Q: How can an antibody grip a site that mixes exposed strand backbone, greasy side chains and charges of both signs? The target is NAD kinase from Syntrophomonas wolfei.

Target: MKIILVNNRFKENTEKKAQEIAGQLSALNVEVIIDNGLDEPYAGTVDFIMVLGGDGTMLRAARRYGQRAIPVLGVNMGTVGFLSNIEINELAEYLPLILREEYSLEARMMLEVAVFQQQSLLTRVFCLNELLLRSNSPRMLSFALEISGQKLEPYRGDGLIVSTTTGSTAYSLSAGGPIADPQLDAFIVTPVASHIINKRPLVVSPEREISLHLLEEREAIIGIDGQIKMDFGAENRVLIKRAPHPLLMVNLKAKPFFTSIDRSLQRQ

Starting antibody Fv: VH: QVQLVQSGAEVKKPGASVKVSCKGSGYTFTGYYMYWVRQAPGQGLEWIGVINPDSGGTTYNQKFKDRATMTVDKSISTAYMELSRLRSDDTAVYYCARGLEPTYYVDYFDYWGQGTLVTVSS VL: DIVMTQSPDSLAVSLGERATINCKSSQSVLYDSNNKNYLTWYQQKPGQPPKLLIYWASTRESGVPDRFSGSGSGTDFTLTISSLQAEDVAVYHCQQYYSTPLTFGQGTKLEIK

Backbone model:
Amino acid sequence: MKIILVNNRFKENTEKKAQEIAGQLSALNVEVIIDNGLDEPYAGTVDFIMVLGGDGTMLRAARRYGQRAIPVLGVNMGTVGFLSNIEINELAEYLPLILREEYSLEARMMLEVAVFQQQSLLTRVFCLNELLLRSNSPRMLSFALEISGQKLEPYRGDGLIVSTTTGSTAYSLSAGGPIADPQLDAFIVTPVASHIINKRPLVVSPEREISLHLLEEREAIIGIDGQIKMDFGAENRVLIKRAPHPLLMVNLKAKPFFTSIDRSLQRQ
Amino acid sequence: QVQLVQSGAEVKKPGASVKVSCKGSGYTFTGYYMYWVRQAPGQGLEWIGVINPDSGGTTYNQKFKDRATMTVDKSISTAYMELSRLRSDDTAVYYCARGLEPTYYVDYFDYWGQGTLVTVSS
Amino acid sequence: DIVMTQSPDSLAVSLGERATINCKSSQSVLYDSNNKNYLTWYQQKPGQPPKLLIYWASTRESGVPDRFSGSGSGTDFTLTISSLQAEDVAVYHCQQYYSTPLTFGQGTKLEIK
Repeated sequence: MKIILVNNRFKENTEKKAQEIAGQLSALNVEVIIDNGLDEPYAGTVDFIMVLGGDGTMLRAARRYGQRAIPVLGVNMGTVGFLSNIEINELAEYLPLILREEYSLEARMMLEVAVFQQQSLLTRVFCLNELLLRSNSPRMLSFALEISGQKLEPYRGDGLIVSTTTGSTAYSLSAGGPIADPQLDAFIVTPVASHIINKRPLVVSPEREISLHLLEEREAIIGIDGQIKMDFGAENRVLIKRAPHPLLMVNLKAKPFFTSIDRSLQRQ
Repeated sequence: QVQLVQSGAEVKKPGASVKVSCKGSGYTFTGYYMYWVRQAPGQGLEWIGVINPDSGGTTYNQKFKDRATMTVDKSISTAYMELSRLRSDDTAVYYCARGLEPTYYVDYFDYWGQGTLVTVSS
Repeated sequence: DIVMTQSPDSLAVSLGERATINCKSSQSVLYDSNNKNYLTWYQQKPGQPPKLLIYWASTRESGVPDRFSGSGSGTDFTLTISSLQAEDVAVYHCQQYYSTPLTFGQGTKLEIK
């Protein structure tokens, strides 16, 4: 059995704990690859991914490995979020179940984001929570949204969020979007400080293709999962689709989403 | 060991073109963005553009957009930058450089080529 | 375009003394969503390409001596060499990677006094 162990190199506690866990797994004849964010993503075949940390570390793991259809377990190391399943002090209890593959999987839709300069693909990234288009200056954006080739009336404001249901509790929520059941597949399209009063959040079929471009020259950015920042200008277009594969989240311990919403959001 | 090896020095006349090559080794060539930067004698560094070596997609500094062409040959892990309609103020050392992040095109550079001196004089 | 301005253009510092180089951007290079400053420092010795010293404004690249440190946020940044060594004679550049075009400071030449 081969496992990737994902941590954050900027947090000393997670690095030391990752080495301890790797030693424990190696003693059980489990091959461990540590991904602390410094090197290229591991390209070889693996059976399981274990993420040590909070939602931010899980987001990075999802972007690196989410399209490979590998089970991913979130292990919380102190700050409770939406994406961990077990606590670090429970890992020894659940480890036999992990090794025997006695767990369920919850599929979480991801976005595929492609950014173009005119006709040329500049980059393609995957994300778990959201794409944010926003102004990079005090000035408002004027931009076009197309959904499967259907042009909506132009937007004017600070920007737009295109979120998964998993991302409904992140930036989309702060911008006025709904909380969505993360087991649903959908896009949630949430305007940011719109000057057009009738621009409401939209819930959109995951089979749709979403396109964004600026209608005038402005400095804008694309943010991915609140962690990646990319330039976006008048000669750019972004295309958003459902990613080919969902993130396969491991469920070892029941974590009732609806009964914990208020508690989880207050801790943010 | 990541290496970026550039073509040799060039002497050109005003109005000509130059094509500088940059061969990458020791890493997955198509997985990292390739940047072009120049430095005139006694001057600072100036970004020319960036190319996605997998797709061929490019973004140029507007100053060079009409005269610079970046391309790649994936089969030999080599990037090219061609600058046309050369002027005497294009005399500079031209560098290729690799970004640190494999998925971003706006980055800082962890590995640089050795530089290619291009001299433009009548 | 984000204009990067370094000061001073050159300085001379005695061996073992502190050297301080400033870099100012015409607009913020801090991305509030990840709380990171998109600023890098390079060292460039004569006849050589630049060498990465500091990224994210304050994170030292592997193999860079502890006497090099970066600080600052938003628009104002500082590279500090706490105890100047002979091998630190070089030109130092800051670079923003917040947005394209990627831009560099004009460079600061550091010499032994």

A: It must replace the water around polar groups with suitable partners while covering nonpolar ones. All structures and effects here are computed from a model's assessment of the interface, not measured. Numbering is sequential along each chain, and residues without a chain label are the target's. The parent sequence is the best design so far.

Q: What does heavy-chain P102W+T103E+Y111L do?

A: It is predicted to weaken binding greatly. Of the original residues, only heavy-chain T103 has a steady contact, a backbone hydrogen bond to T123. The mutant cannot be placed reliably, so the cause is unclear.

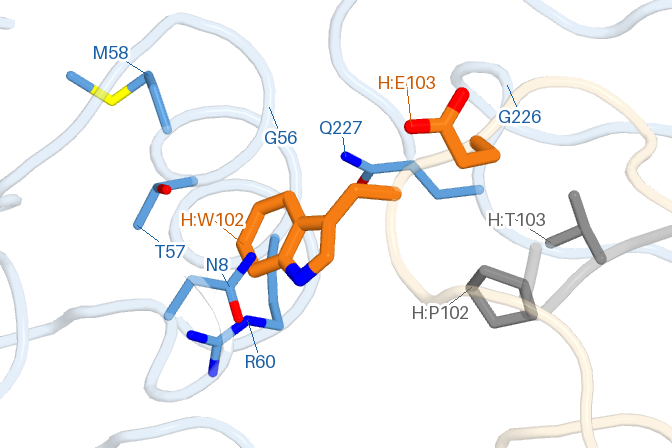
Heavy-chain P102W+T103E near T57, R60 and Q227, with the old binder overlaid on the new pose, old side chains gray, new ones orange and target residues blue. Here and below, any dashes link polar atoms that lie close in one sampled model; the description keeps to bonds found in a majority of the models.

Q: And heavy-chain P102Y with light-chain S33Y+T59Y?

A: The modelled interaction gets much weaker. Originally, light-chain S33 contacts Y171 and G226, and light-chain T59 rests against F10. The new pose is too uncertain to blame any one mutation.

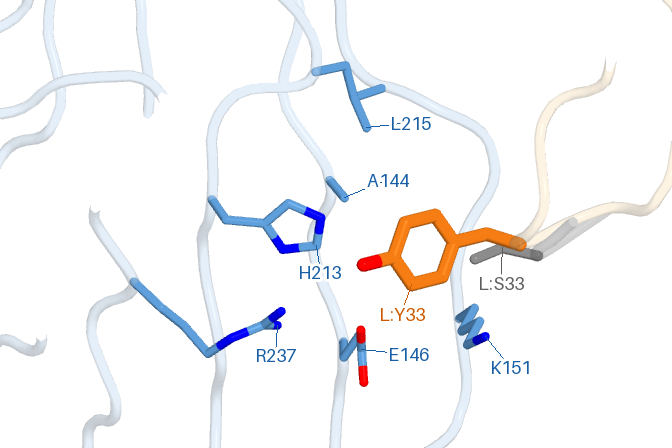
Light-chain S33Y near E146, H213 and L215, with the old binder overlaid on the new pose.

Q: What about heavy-chain Y33L alone?

A: It is expected to reduce affinity sharply. Tyrosine hydrogen-bonds to T123 and the L122 backbone, whereas leucine only grazes L122. It is probably too small to engage this strand, and new contacts elsewhere do not compensate.

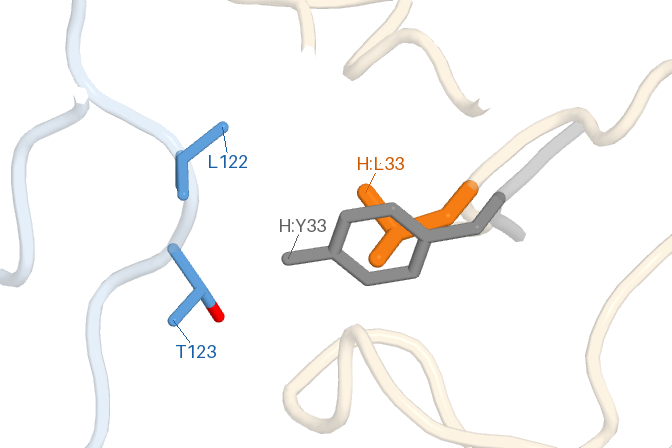
Heavy-chain Y33L beside L122 and T123.

Q: How does heavy-chain T103E+V106L with light-chain Y98W fare?

A: It is predicted to boost binding slightly and becomes the parent sequence. Where valine only brushes D231, the longer leucine lies against K229, M230 and D231, plausibly filling a gap. Glutamate keeps the backbone bond to T123, and tryptophan trades a hydrogen bond to N136 for packing. Their contributions cannot be separated.

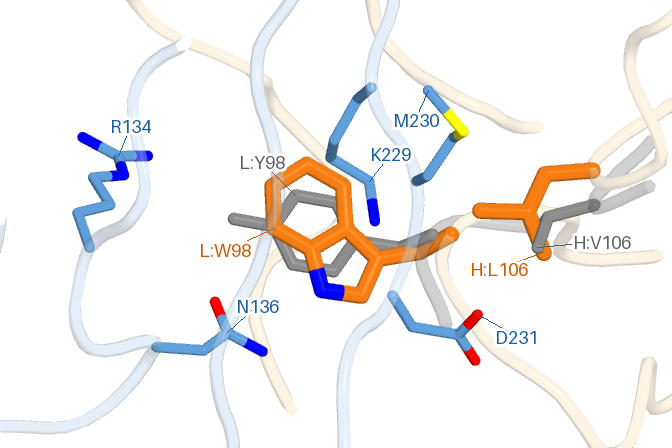
Light-chain Y98W and heavy-chain V106L with N136, K229, M230 and D231.

Q: What follows from heavy-chain P102M with light-chain S33D+Y38S+W98D?

A: This mutant is far less likely to bind, by the model. Light-chain D98 forms a salt bridge with K229, but packing on P41, N136, G226 and K229 disappears at the mutated positions, and heavy-chain L106 leaves M230 and D231. The lost surface probably outweighs the charge pairing.

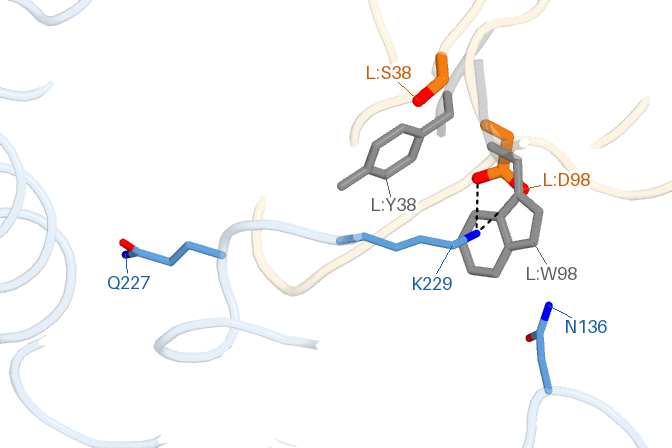
Light-chain Y38S+W98D near N136, Q227 and K229.

Q: And heavy-chain T28N+E103T with light-chain Y55F+T59W+W98D?

A: Predicted binding is about unchanged, so the parent sequence stays. Heavy-chain position 28 loses its bond to E40, while light-chain F55 settles against L38 and light-chain W59 against R9 and F10. Gains may offset losses. Light-chain W98D recurs here, so it seems unlikely to explain the previous drop alone.

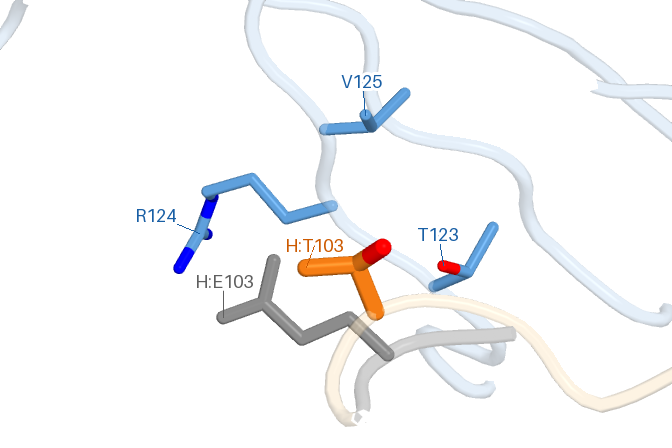
Heavy-chain E103T beside T123, R124 and V125.

Q: What about heavy-chain L100H+P102W+Y104T+Y111L with light-chain W98Y?

A: It is predicted to strengthen binding and becomes the parent sequence. Heavy-chain W102 reaches R64 as well as P41, and heavy-chain T104 keeps the I228 contact while adding a hydrogen bond to the K229 backbone. Either may help. The first mutant's substitutions are now all present, so their effect apparently depends on context.

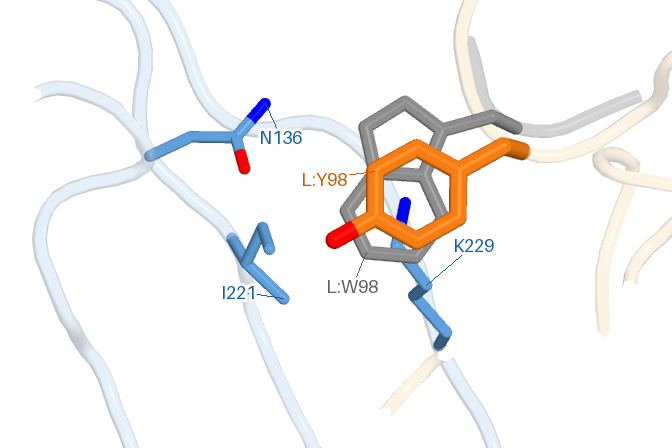
Light-chain W98Y with N136, I221 and K229.

Q: How does heavy-chain W102Y+T104V with light-chain T59Y compare?

A: It is predicted to diminish binding slightly. Valine resembles threonine without the hydroxyl, and loses both the K229 bond and the I228 contact. Heavy-chain position 102 also exchanges R64 for E40, and heavy-chain E103 loses its salt bridge to R63, so the cause may be shared.

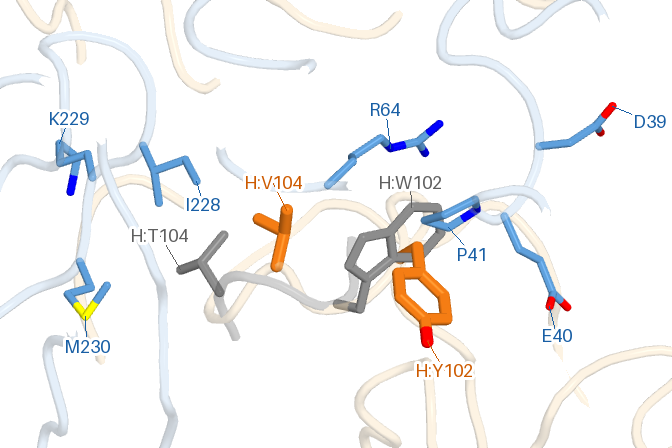
Heavy-chain W102Y+T104V with E40, P41, R64, I228 and K229.

Q: And heavy-chain W102Y with light-chain S33Y?

A: Expected affinity holds about level. The light-chain tyrosine extends beyond G226 to L132, R134 and Y171, but the heavy-chain tyrosine gives up R64 and only skims P41. These changes may cancel, and neither is kept.

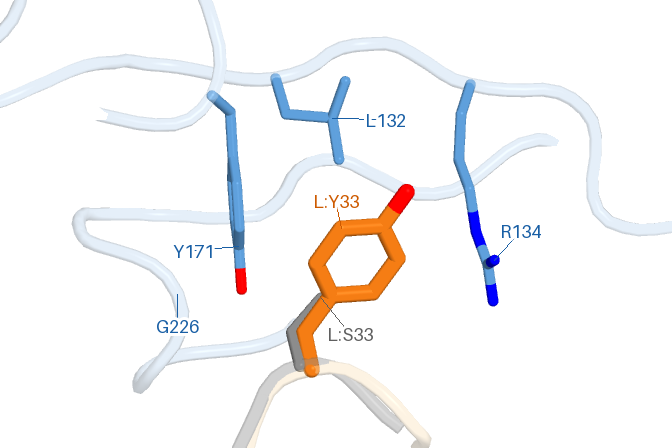
Light-chain S33Y among L132, R134, Y171 and G226.

Q: What does heavy-chain N52I+G57Q with light-chain Y98Q do?

A: The modelled interaction gets far weaker, with no trustworthy pose. Isoleucine cannot reproduce asparagine's hydrogen bond to the L122 backbone, replacing glycine may crowd that strand, and the light-chain ring against K229 is gone. Any of these could matter.

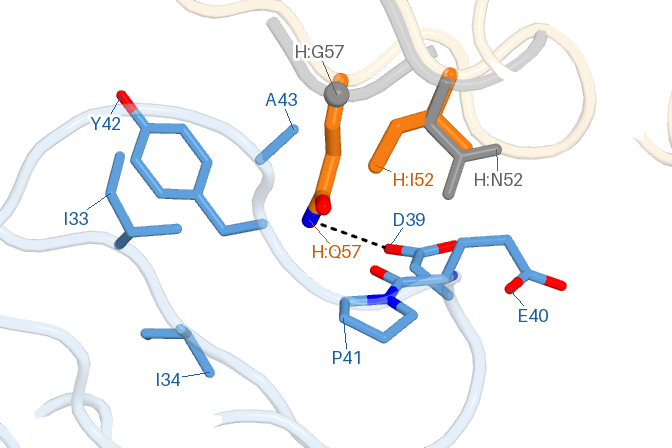
Heavy-chain N52I+G57Q near D39, E40 and Y42, with the old binder overlaid on the new pose.

Q: What about heavy-chain G31N+T59K+W102H?

A: It is expected to enhance affinity slightly and becomes the parent sequence. Asparagine hydrogen-bonds to E40, although heavy-chain Y32 stops doing so. Lysine lies along Q117 and L122 and pairs with the acidic D231, while histidine sits against E40 and P41, releasing R64. Better matching of the target's carboxylates may explain the gain.

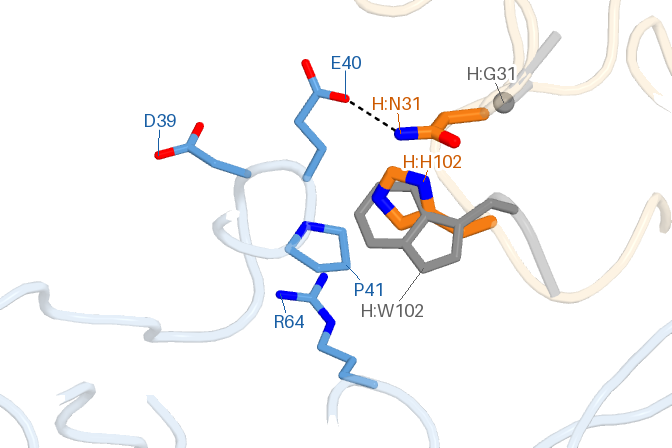
Heavy-chain G31N+W102H with D39, E40, P41 and R64.

Q: How does heavy-chain Y33W with light-chain S33Y fare?

A: Modelled binding hardly moves, and the parent sequence stands. Tryptophan replaces the hydrogen bonds to L122 and T123 with packing, while the light-chain tyrosine again reaches L132, R134 and Y171. Set beside the leucine result, this suggests that aromatic bulk at heavy-chain position 33 can substitute for those bonds.

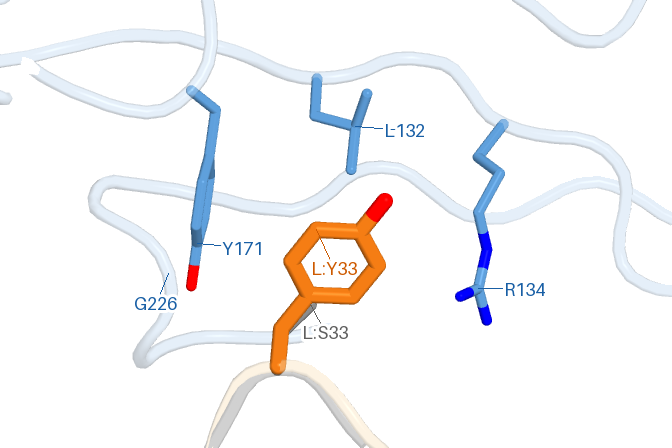
Light-chain S33Y beside L132, R134, Y171 and G226.

Q: And heavy-chain D107G with light-chain S33Y?

A: It is about as likely to bind, by the model, and is not kept. Heavy-chain position 107 has no steady contact either way. The tyrosine again covers more surface, but heavy-chain K59 loses its salt bridge and heavy-chain T28 its bond to E40.

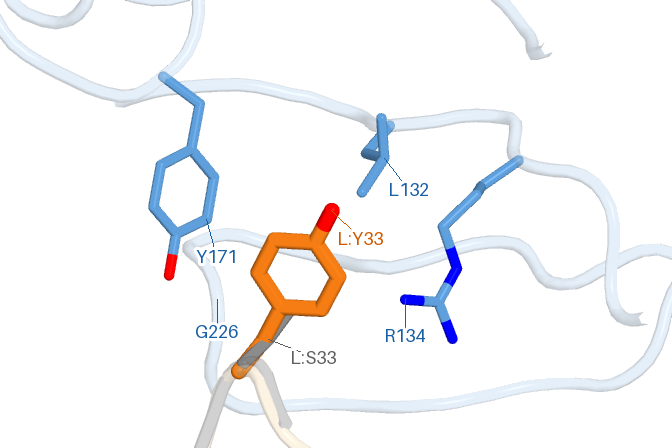
Light-chain S33Y with L132, R134, Y171 and G226.

Q: What does light-chain T59F do alone?

A: Predicted affinity stays much the same, leaving the parent sequence in place. Both side chains lie against F10, so a ring apparently adds little.

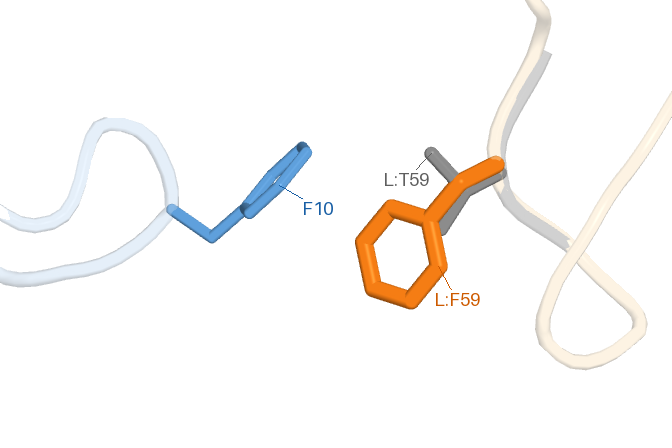
Light-chain T59F beside F10.

Q: Which design comes out best?

A: The one carrying heavy-chain G31N+T59K+L100H+P102H+T103E+Y104T+V106L+Y111L with the original light chain. It is predicted to bind far better than the start.

Its sequence: VH: QVQLVQSGAEVKKPGASVKVSCKGSGYTFTNYYMYWVRQAPGQGLEWIGVINPDSGGTKYNQKFKDRATMTVDKSISTAYMELSRLRSDDTAVYYCARGHEHETYLDYFDLWGQGTLVTVSS VL: DIVMTQSPDSLAVSLGERATINCKSSQSVLYDSNNKNYLTWYQQKPGQPPKLLIYWASTRESGVPDRFSGSGSGTDFTLTISSLQAEDVAVYHCQQYYSTPLTFGQGTKLEIK

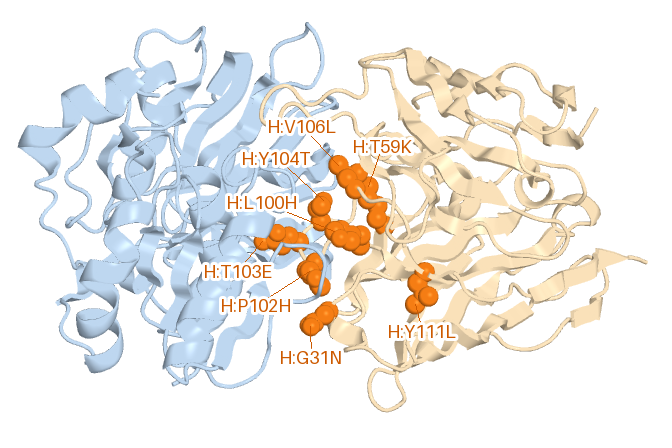
The whole final complex, target pale blue and binder pale orange, with side chains that differ from the start as orange spheres.

Q: What does this target want from a binder?

A: The predictions favor hydrogen bonds to its strands, with packing alongside. Along L121 to T123, that means an aromatic at heavy-chain position 33 and polar heavy-chain N52 and S55. Along I228 to D231, it means a small hydroxyl at heavy-chain T104, hydrophobic bulk at heavy-chain Y105 and L106, and rings at light-chain Y31 and Y98.

Around these, they favor matched charges: heavy-chain K59 with D231, heavy-chain E103 with R63, and light-chain D32 with R134. Polar heavy-chain T28 and N31 serve E40. The gains come in groups, so individual credit remains an inference.

They argue against leucine at heavy-chain position 33 and against stripping several packing contacts at once. Larger rings at light-chain positions 33 and 59 bring no clear predicted benefit, even where they add contacts.